Side chains at the interface of a minibinder and a LytTR-type domain

A methionine on one of the target's helices marked this site, offering a flexible, nonpolar side chain for a binder to rest against. The target was an HTH LytTR-type domain-containing protein from Paenibacillaceae, and its partner was a 79-residue minibinder. None of these binders was made or assayed, so every structure and binding effect is a prediction.

Target sequence: MHQPVTRDRNNESEVIMMDMAEVLYIQTEDGAVVFHTSSGRVYPLVPSLSMYSKHIEALGFYKLDRTNLVNMRKLKDFDEKRGLVYFDETSSADRQSAIVAFMNIGKLKDLITSWIERNLK

Starting binder: SPTLDALLQYADILIKQPDLFGPDMKPAVMRMLEIAAKAGPGAQSRELARAAMEVAKAAGLPEDDYNELAKMRDYVMNQ

Folding the sequences together gives this model.
């Protein structure tokens, strides 16, 4: 499903249609809902996650922390000790990551690992 | 306009699939109407204003909210 987004936090730039399958994770940042993509941040026209919930569950989005929704189909790596998931196989200082809530790592690790195994084959 | 084309496509999706709606569609409808108004007079801006009101109807917004949004639609239609 596509969503109208802009590259401007205040939604004053050109509106483009974002394919939600290309979103790596969604994060609340400084009071804004942010879609994180491989090419950077985009901002949905309507900053309400409840509007998206039925669609994005079907696309494989899952809450790994109270402030995120992570596209499990995009996961490539998991650092269990740091509680971070990654969207690139190559370890680099600037690869994008999303948080796994510390108290939930134990119950989420098999789910996360299963998705990564599926995504890498 | 690519912007109006994108929003018309989005409105069509929302009208045809009301079970995709979250619990509060008023901000989305209001934003479509604001963008239509900023685009100025034209067939596409009027089309988007009408489509935004169909989204509000499909979402089942309360009558007071619908009437508020309808005033914004009327501005777009008459500019």
């Amino acid at each position: 499903m596509h969503q109208p987004v802009t590259r401007d936090r205040n939604n004053e730039s050109e509106v483009i249609m974002m394919d939600m399958a290309e979103v790596l994770y969604i994060q609340t940042e400084d009071g804004a809902v942010v879609f994180h993509t491989s090419s950077g941040r985009v901002y949905p026209l309507v900053p309400s996650l409840s509007m998206y919930s039925k669609h994005i569950e079907a696309l494989g989005f899952y809450k790994l922390d109270r402030t995120n929704l992570v596209n499990m189909r995009k996961l490539k790596d998991f650092d269990e000790k740091r509680g971070l998931v990654y969207f690139d196989e190559t370890s680099s200082a600037d690869r994008q990551s999303a948080i796994v809530a510390f108290m939930n790592i134990g119950k989420l690790k098999d789910l996360i690992t299963s998705w990564i195994e599926r995504n890498l084959k | 306009s690519p912007t109006l084309d994108a929003l018309l496509q989005y409105a069509d999706i929302l009208i045809k699939q009301p079970d995709l709606f979250g619990p509060d569609m008023k901000p989305a409808v209001m934003r479509m109407l604001e963008i239509a108004a900023k685009a100025g007079p034209g067939a596409q801006s009027r089309e988007l204003a009408r489509a935004a009101m169909e989204v509000a109807k499909a979402a089942g917004l309360p009558e007071d909210d619908y009437n508020e949004l309808a005033k914004m639609r009327d501005y777009v239609m008459n500019q």

In this initial working design, the binder's first helix placed Thr3 against target Val15, Ala6 against Met17, Leu7 against Pro4 and Leu45, and Tyr10 against Gln3, Pro4 and the helical methionine, Met51. A binder loop reached target Met1, Lys54 and His55, and the second helix met Leu45, Ser50 and Met51. All replacements below were in the binder.

The first variant, L7V, shortened the leucine lying against target Pro4 and Leu45. Predicted binding was about the same. Valine only grazed those residues, which suggested that close packing here contributed little.

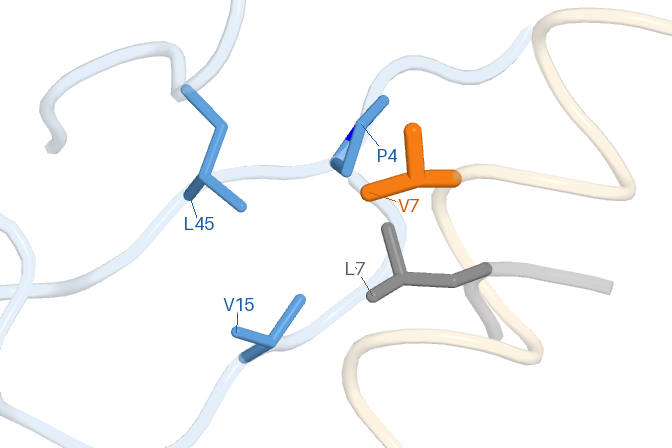
L7V beside target Pro4, Val15 and Leu45, with the old side chain gray, the new one orange and target residues blue. These views use one predicted model apiece and draw its polar contacts as dashes; a bond that most other predictions lack is treated as absent in the text.

Y10V+G22F replaced the tyrosine on target Gln3, Pro4 and Met51, along with a loop glycine that brushed target Ser50 and Met51. The pair was predicted to bind more weakly. No reliable bound arrangement emerged, and either the lost ring or the lost glycine flexibility could have been responsible.

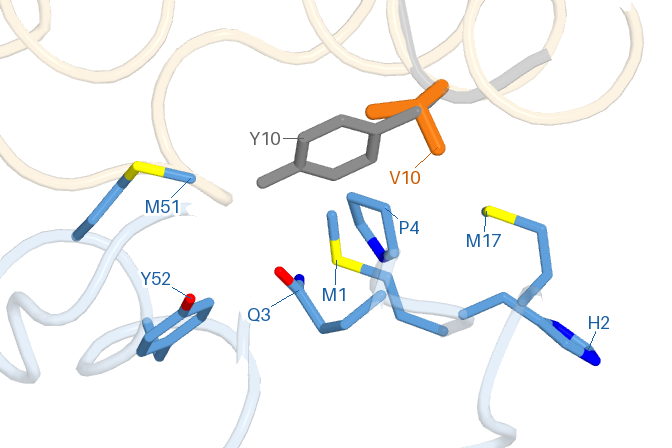
Y10V laid onto the earlier design's pose, near target Gln3, Pro4, Met17 and Met51.

Y10R+G22F changed the same two residues, this time offering arginine to the patch around target Pro4. Again the prediction was for weaker binding than the working design. The binder could not be placed with confidence, and the effects of the two replacements could not be separated.

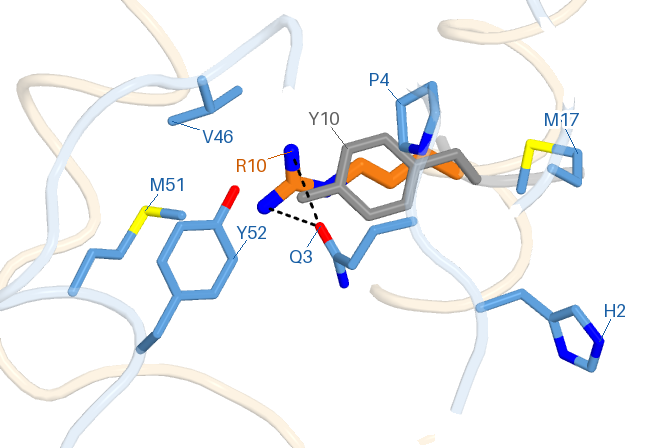
Y10R with target Gln3, Pro4, Met17 and Met51.

L7H put a polar ring in place of the leucine touching target Pro4 and Leu45. It left predicted binding essentially unchanged. The binder adopted a different pose, with His7 just reaching target Asn11 and Leu45. As with valine, the leucine appeared dispensable, although the new pose complicated the comparison.

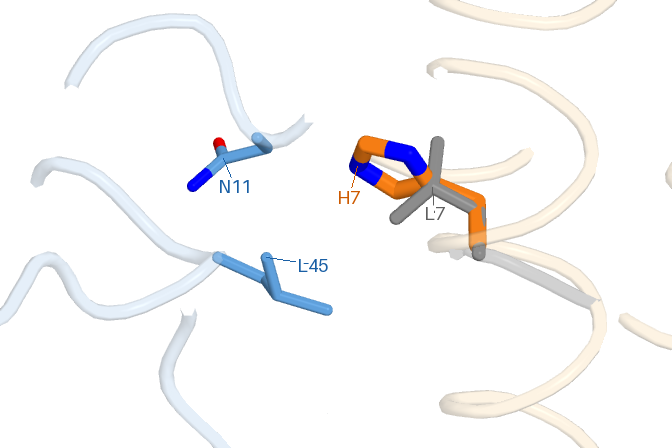
L7H near target Asn11 and Leu45, with the old binder laid onto the new pose.

Y10R alone exchanged the ring on target Gln3, Pro4 and Met51 for a charged side chain. This variant was predicted to bind more weakly. It had no dependable pose, but it showed that arginine was unfavorable even without G22F, probably because a flexible, charged group covers proline and methionine less well than a flat ring does.

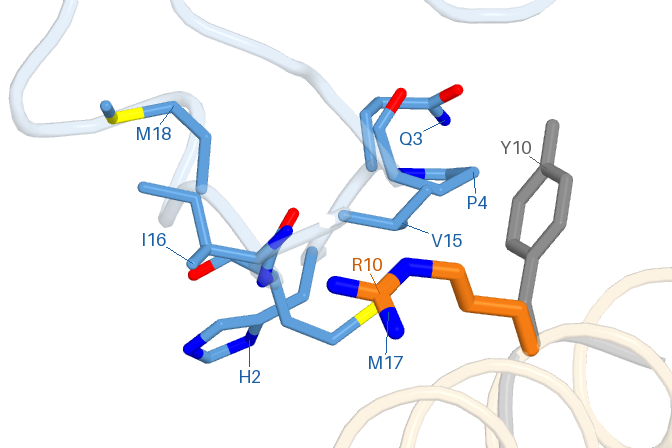
Y10R laid onto the earlier design's pose, near target Gln3, Pro4, Val15 and Met17.

L14F+L20I altered a first-helix leucine with no lasting target contact and a loop leucine resting on target Met1 and His55. Modelled affinity hardly moved. Phe14 also lacked a steady partner, while the Ile20 backbone hydrogen-bonded to His55. The pose shifted, giving binder Asp24 a salt bridge to target Lys54 but taking binder Met25 and Ala28 off Met51. Gains and losses may have cancelled.

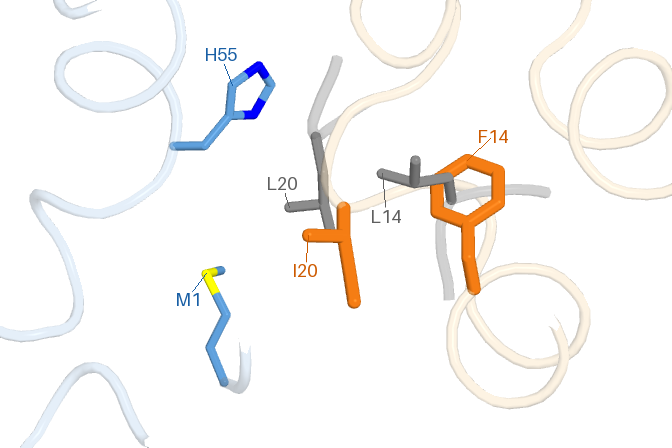
L14F+L20I, shown with target Met1 and His55.

Y10F+F21Y removed the hydroxyl from the ring on target Gln3, Pro4 and Met51, and added one to a loop phenylalanine that skimmed Met51. The variant was predicted to bind about as tightly as the working design, which remained the starting sequence. Phe10 lay on target Gln3, Pro4 and Met17, and Tyr21 made no persistent contact. Unless the replacements offset each other, the ring at position 10 mattered more than its hydroxyl.

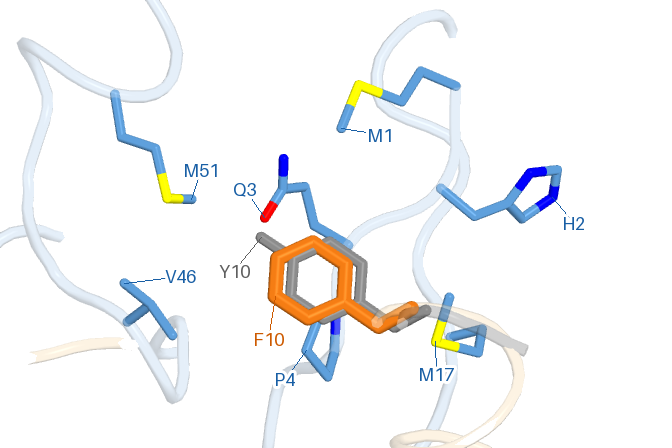
Y10F among target Gln3, Pro4, Met17 and Met51.

F21Y+I35F combined that loop replacement near target Met51 with a change to the second-helix isoleucine on target Leu45. This pair was predicted to bind far more tightly and became the working design. Tyr21 now rested on target Met1 and His55, with a backbone hydrogen bond to the histidine, while Phe35 spanned target Val15 and Leu45. Elsewhere, binder Pro2 met target Glu14, and Val15 gained packing from binder Ala6 and a hydrogen bond to its backbone from Thr3. A larger ring bridging two nonpolar residues was a plausible cause, but neither replacement was tried alone.

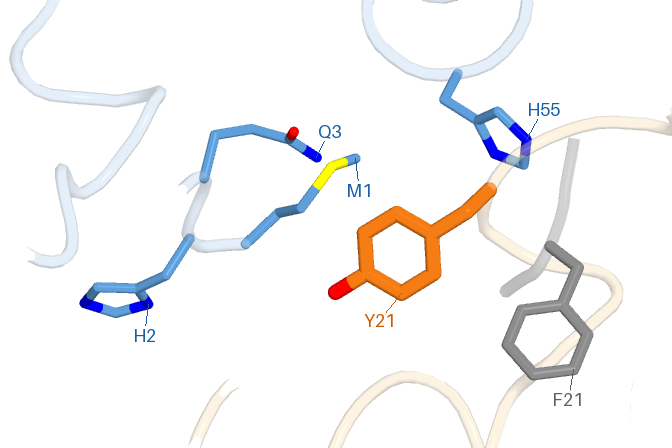
F21Y near target Met1, His2, Gln3 and His55, with the old binder laid onto the new pose.

F35Y added a hydroxyl to the ring on target Val15 and Leu45. There was no appreciable change in predicted binding, so Phe35 stayed. Tyrosine kept both contacts and hydrogen-bonded to the backbone of target Asn11. That bond may only have repaid the cost of taking the hydroxyl out of water.

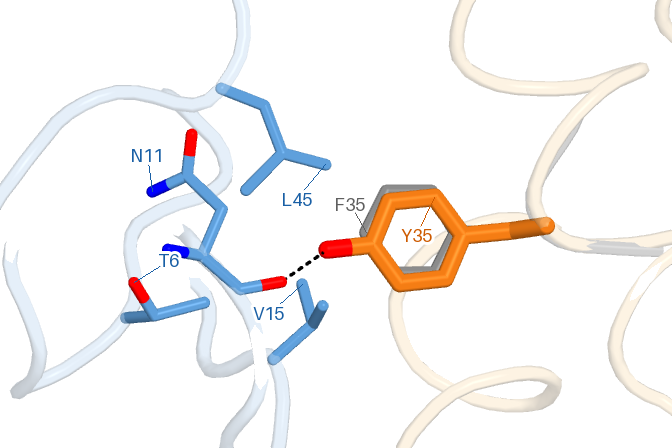
F35Y with target Thr6, Asn11, Val15 and Leu45.

Y10W enlarged the tyrosine, which by now hydrogen-bonded to target Gln3 and lay against Pro4 and Met17. The variant was predicted to bind more tightly, and Trp10 joined the working design. It retained the Pro4 and Met17 contacts without the hydrogen bond, while binder Leu20 took over from Tyr21 on target Met1. The broader indole probably covered this nonpolar strand surface better.

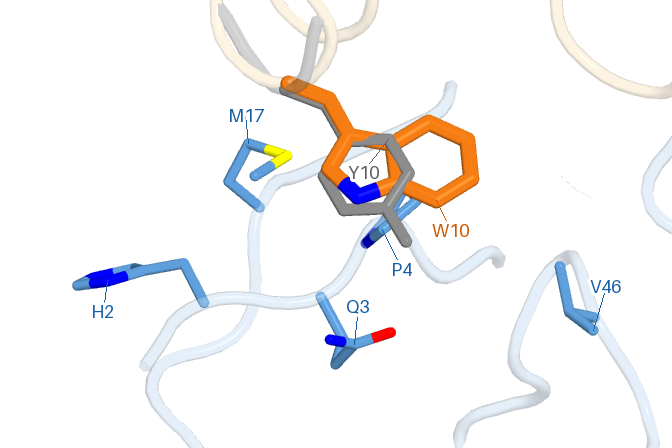
Y10W with target Gln3, Pro4, Met17 and Val46.

L20Y replaced the loop leucine on target Met1. Computed binding stayed level, and leucine was retained. Tyr20 still touched Met1, hydrogen-bonded to the backbone of target His2 and used its own backbone to bond with His55. As with Ile20, extra polar contacts brought no evident benefit, perhaps because water competed for them.

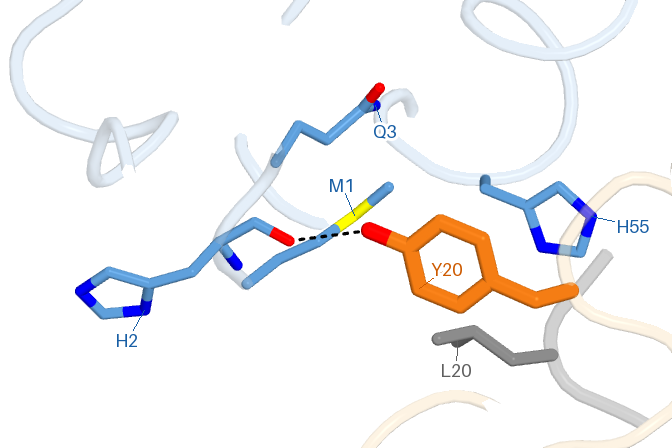
L20Y beside target Met1, His2, Gln3 and His55.

D24N neutralized a second-helix aspartate lying against target Met51. The variant was predicted to bind about equally well and was not carried forward. Asn24 touched target Val46 as well as Met51, and the charge seemed to matter little in this pose.

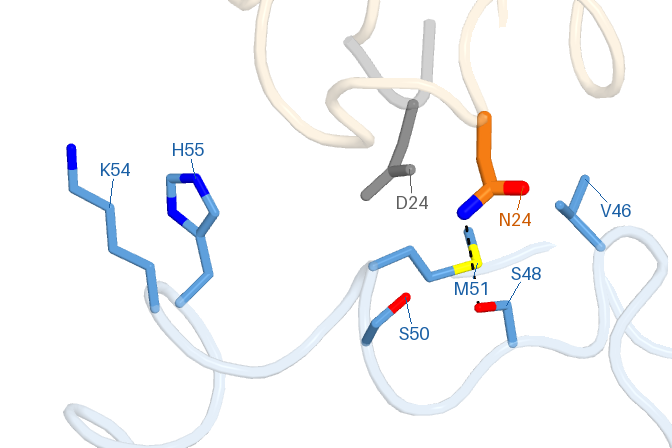
D24N near target Val46, Met51 and Lys54.

T3N exchanged the threonine that both nestled against target Val15 and hydrogen-bonded to its backbone. Weaker binding was predicted. Asn3 made neither contact and only brushed target Glu14, while binder Pro2 and Leu7 lost their hold on Glu14 and Val15, respectively. Polarity alone apparently could not substitute for threonine's compact pairing of hydroxyl and methyl groups.

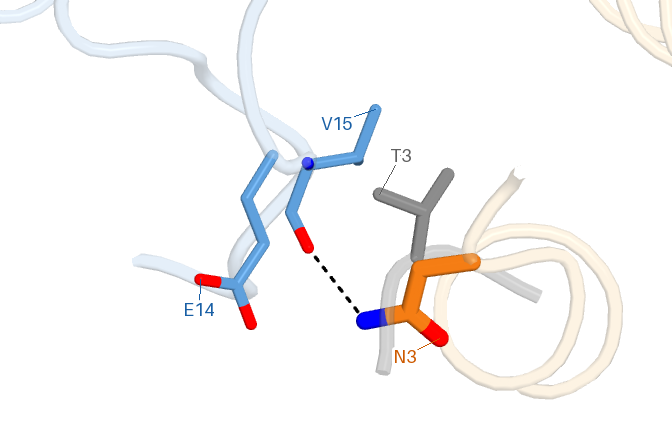
T3N beside target Glu14 and Val15.

F35D put a short, acidic side chain in place of the ring on target Val15 and Leu45. This variant was predicted to bind far more weakly. Asp35 had no stable contact with the target, and binder Arg31 rearranged to lie against Leu45. The likely cost was the loss of nonpolar packing, which a strongly hydrated carboxylate could not supply.

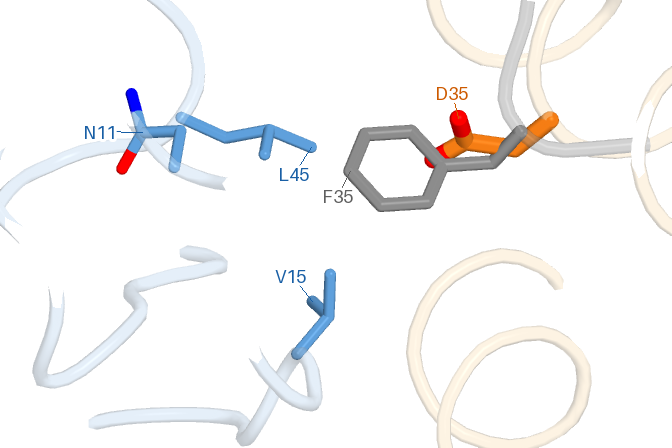
F35D with target Asn11, Val15 and Leu45.

T3I+P27I replaced the threonine bonded to target Val15 and a second-helix proline that lightly touched target Val46. Together they gave a binder predicted to bind more weakly. Ile3 lay against target Ser13 and Val15 without the hydrogen bond, Ile27 settled on Val46, and binder Ala6 and Leu7 came off Val15. Loss of the threonine's bond would fit both this result and T3N, though P27I may have contributed.

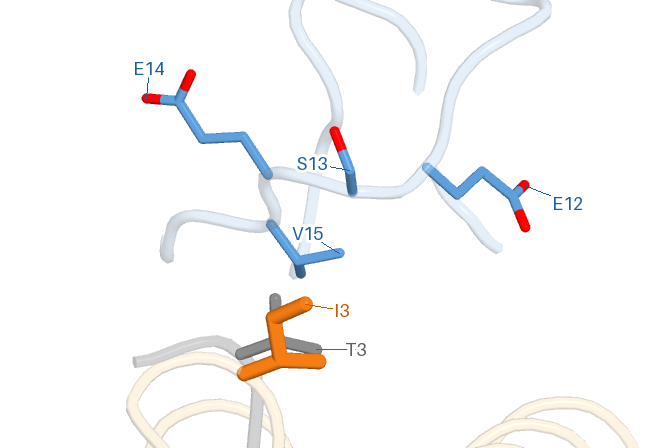
T3I near target Glu12, Ser13, Glu14 and Val15.

D24E lengthened the aspartate on target Met51 while keeping its charge. Predicted affinity was much as before, so aspartate remained. Glu24 reached target Ser48 as well as Met51, and binder Leu20 left target Met1. Taken with D24N, this suggested a position tolerant of modest polar changes.

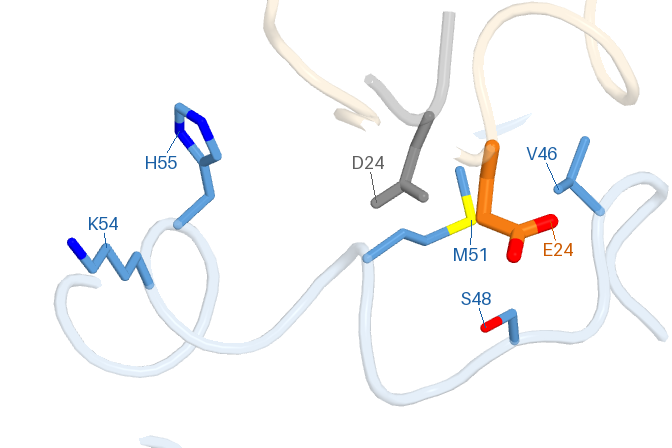
D24E near target Ser48, Met51 and Lys54.

The best design overall carried Y10W+F21Y+I35F and was predicted to bind far more tightly than the start, with a confidently modelled interface.

Final binder: SPTLDALLQWADILIKQPDLYGPDMKPAVMRMLEFAAKAGPGAQSRELARAAMEVAKAAGLPEDDYNELAKMRDYVMNQ

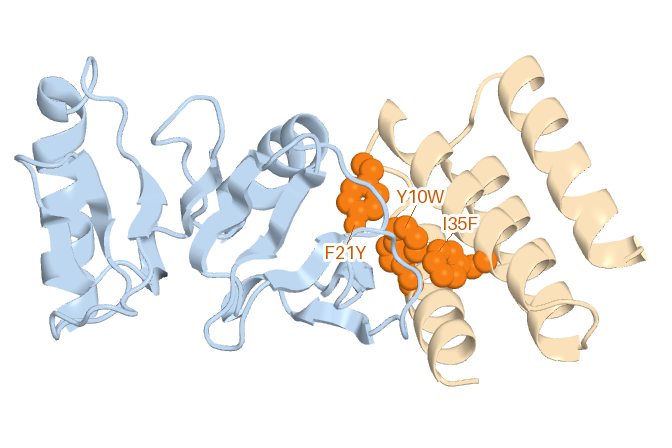
The whole final complex, with the target pale blue, the binder pale orange and the side chains from Y10W+F21Y+I35F as orange spheres.

For this target, the predictions favored aromatic side chains on two nonpolar patches. Binder position 10 did best with tryptophan over target Pro4 and Met17, and position 35 with phenylalanine or tyrosine across target Val15 and Leu45. Position 3 favored threonine, which both touched Val15 and bonded to its backbone. Binder Tyr21 ended up against target Gln3 and Met51, although its own contribution was never isolated.

Binder positions 7, 20 and 24 tolerated the replacements tried, and extra hydrogen bonds did not reliably tighten predicted binding. The changes the predictions argued against were trading either ring at positions 10 and 35 for a charged side chain and giving up the threonine at position 3.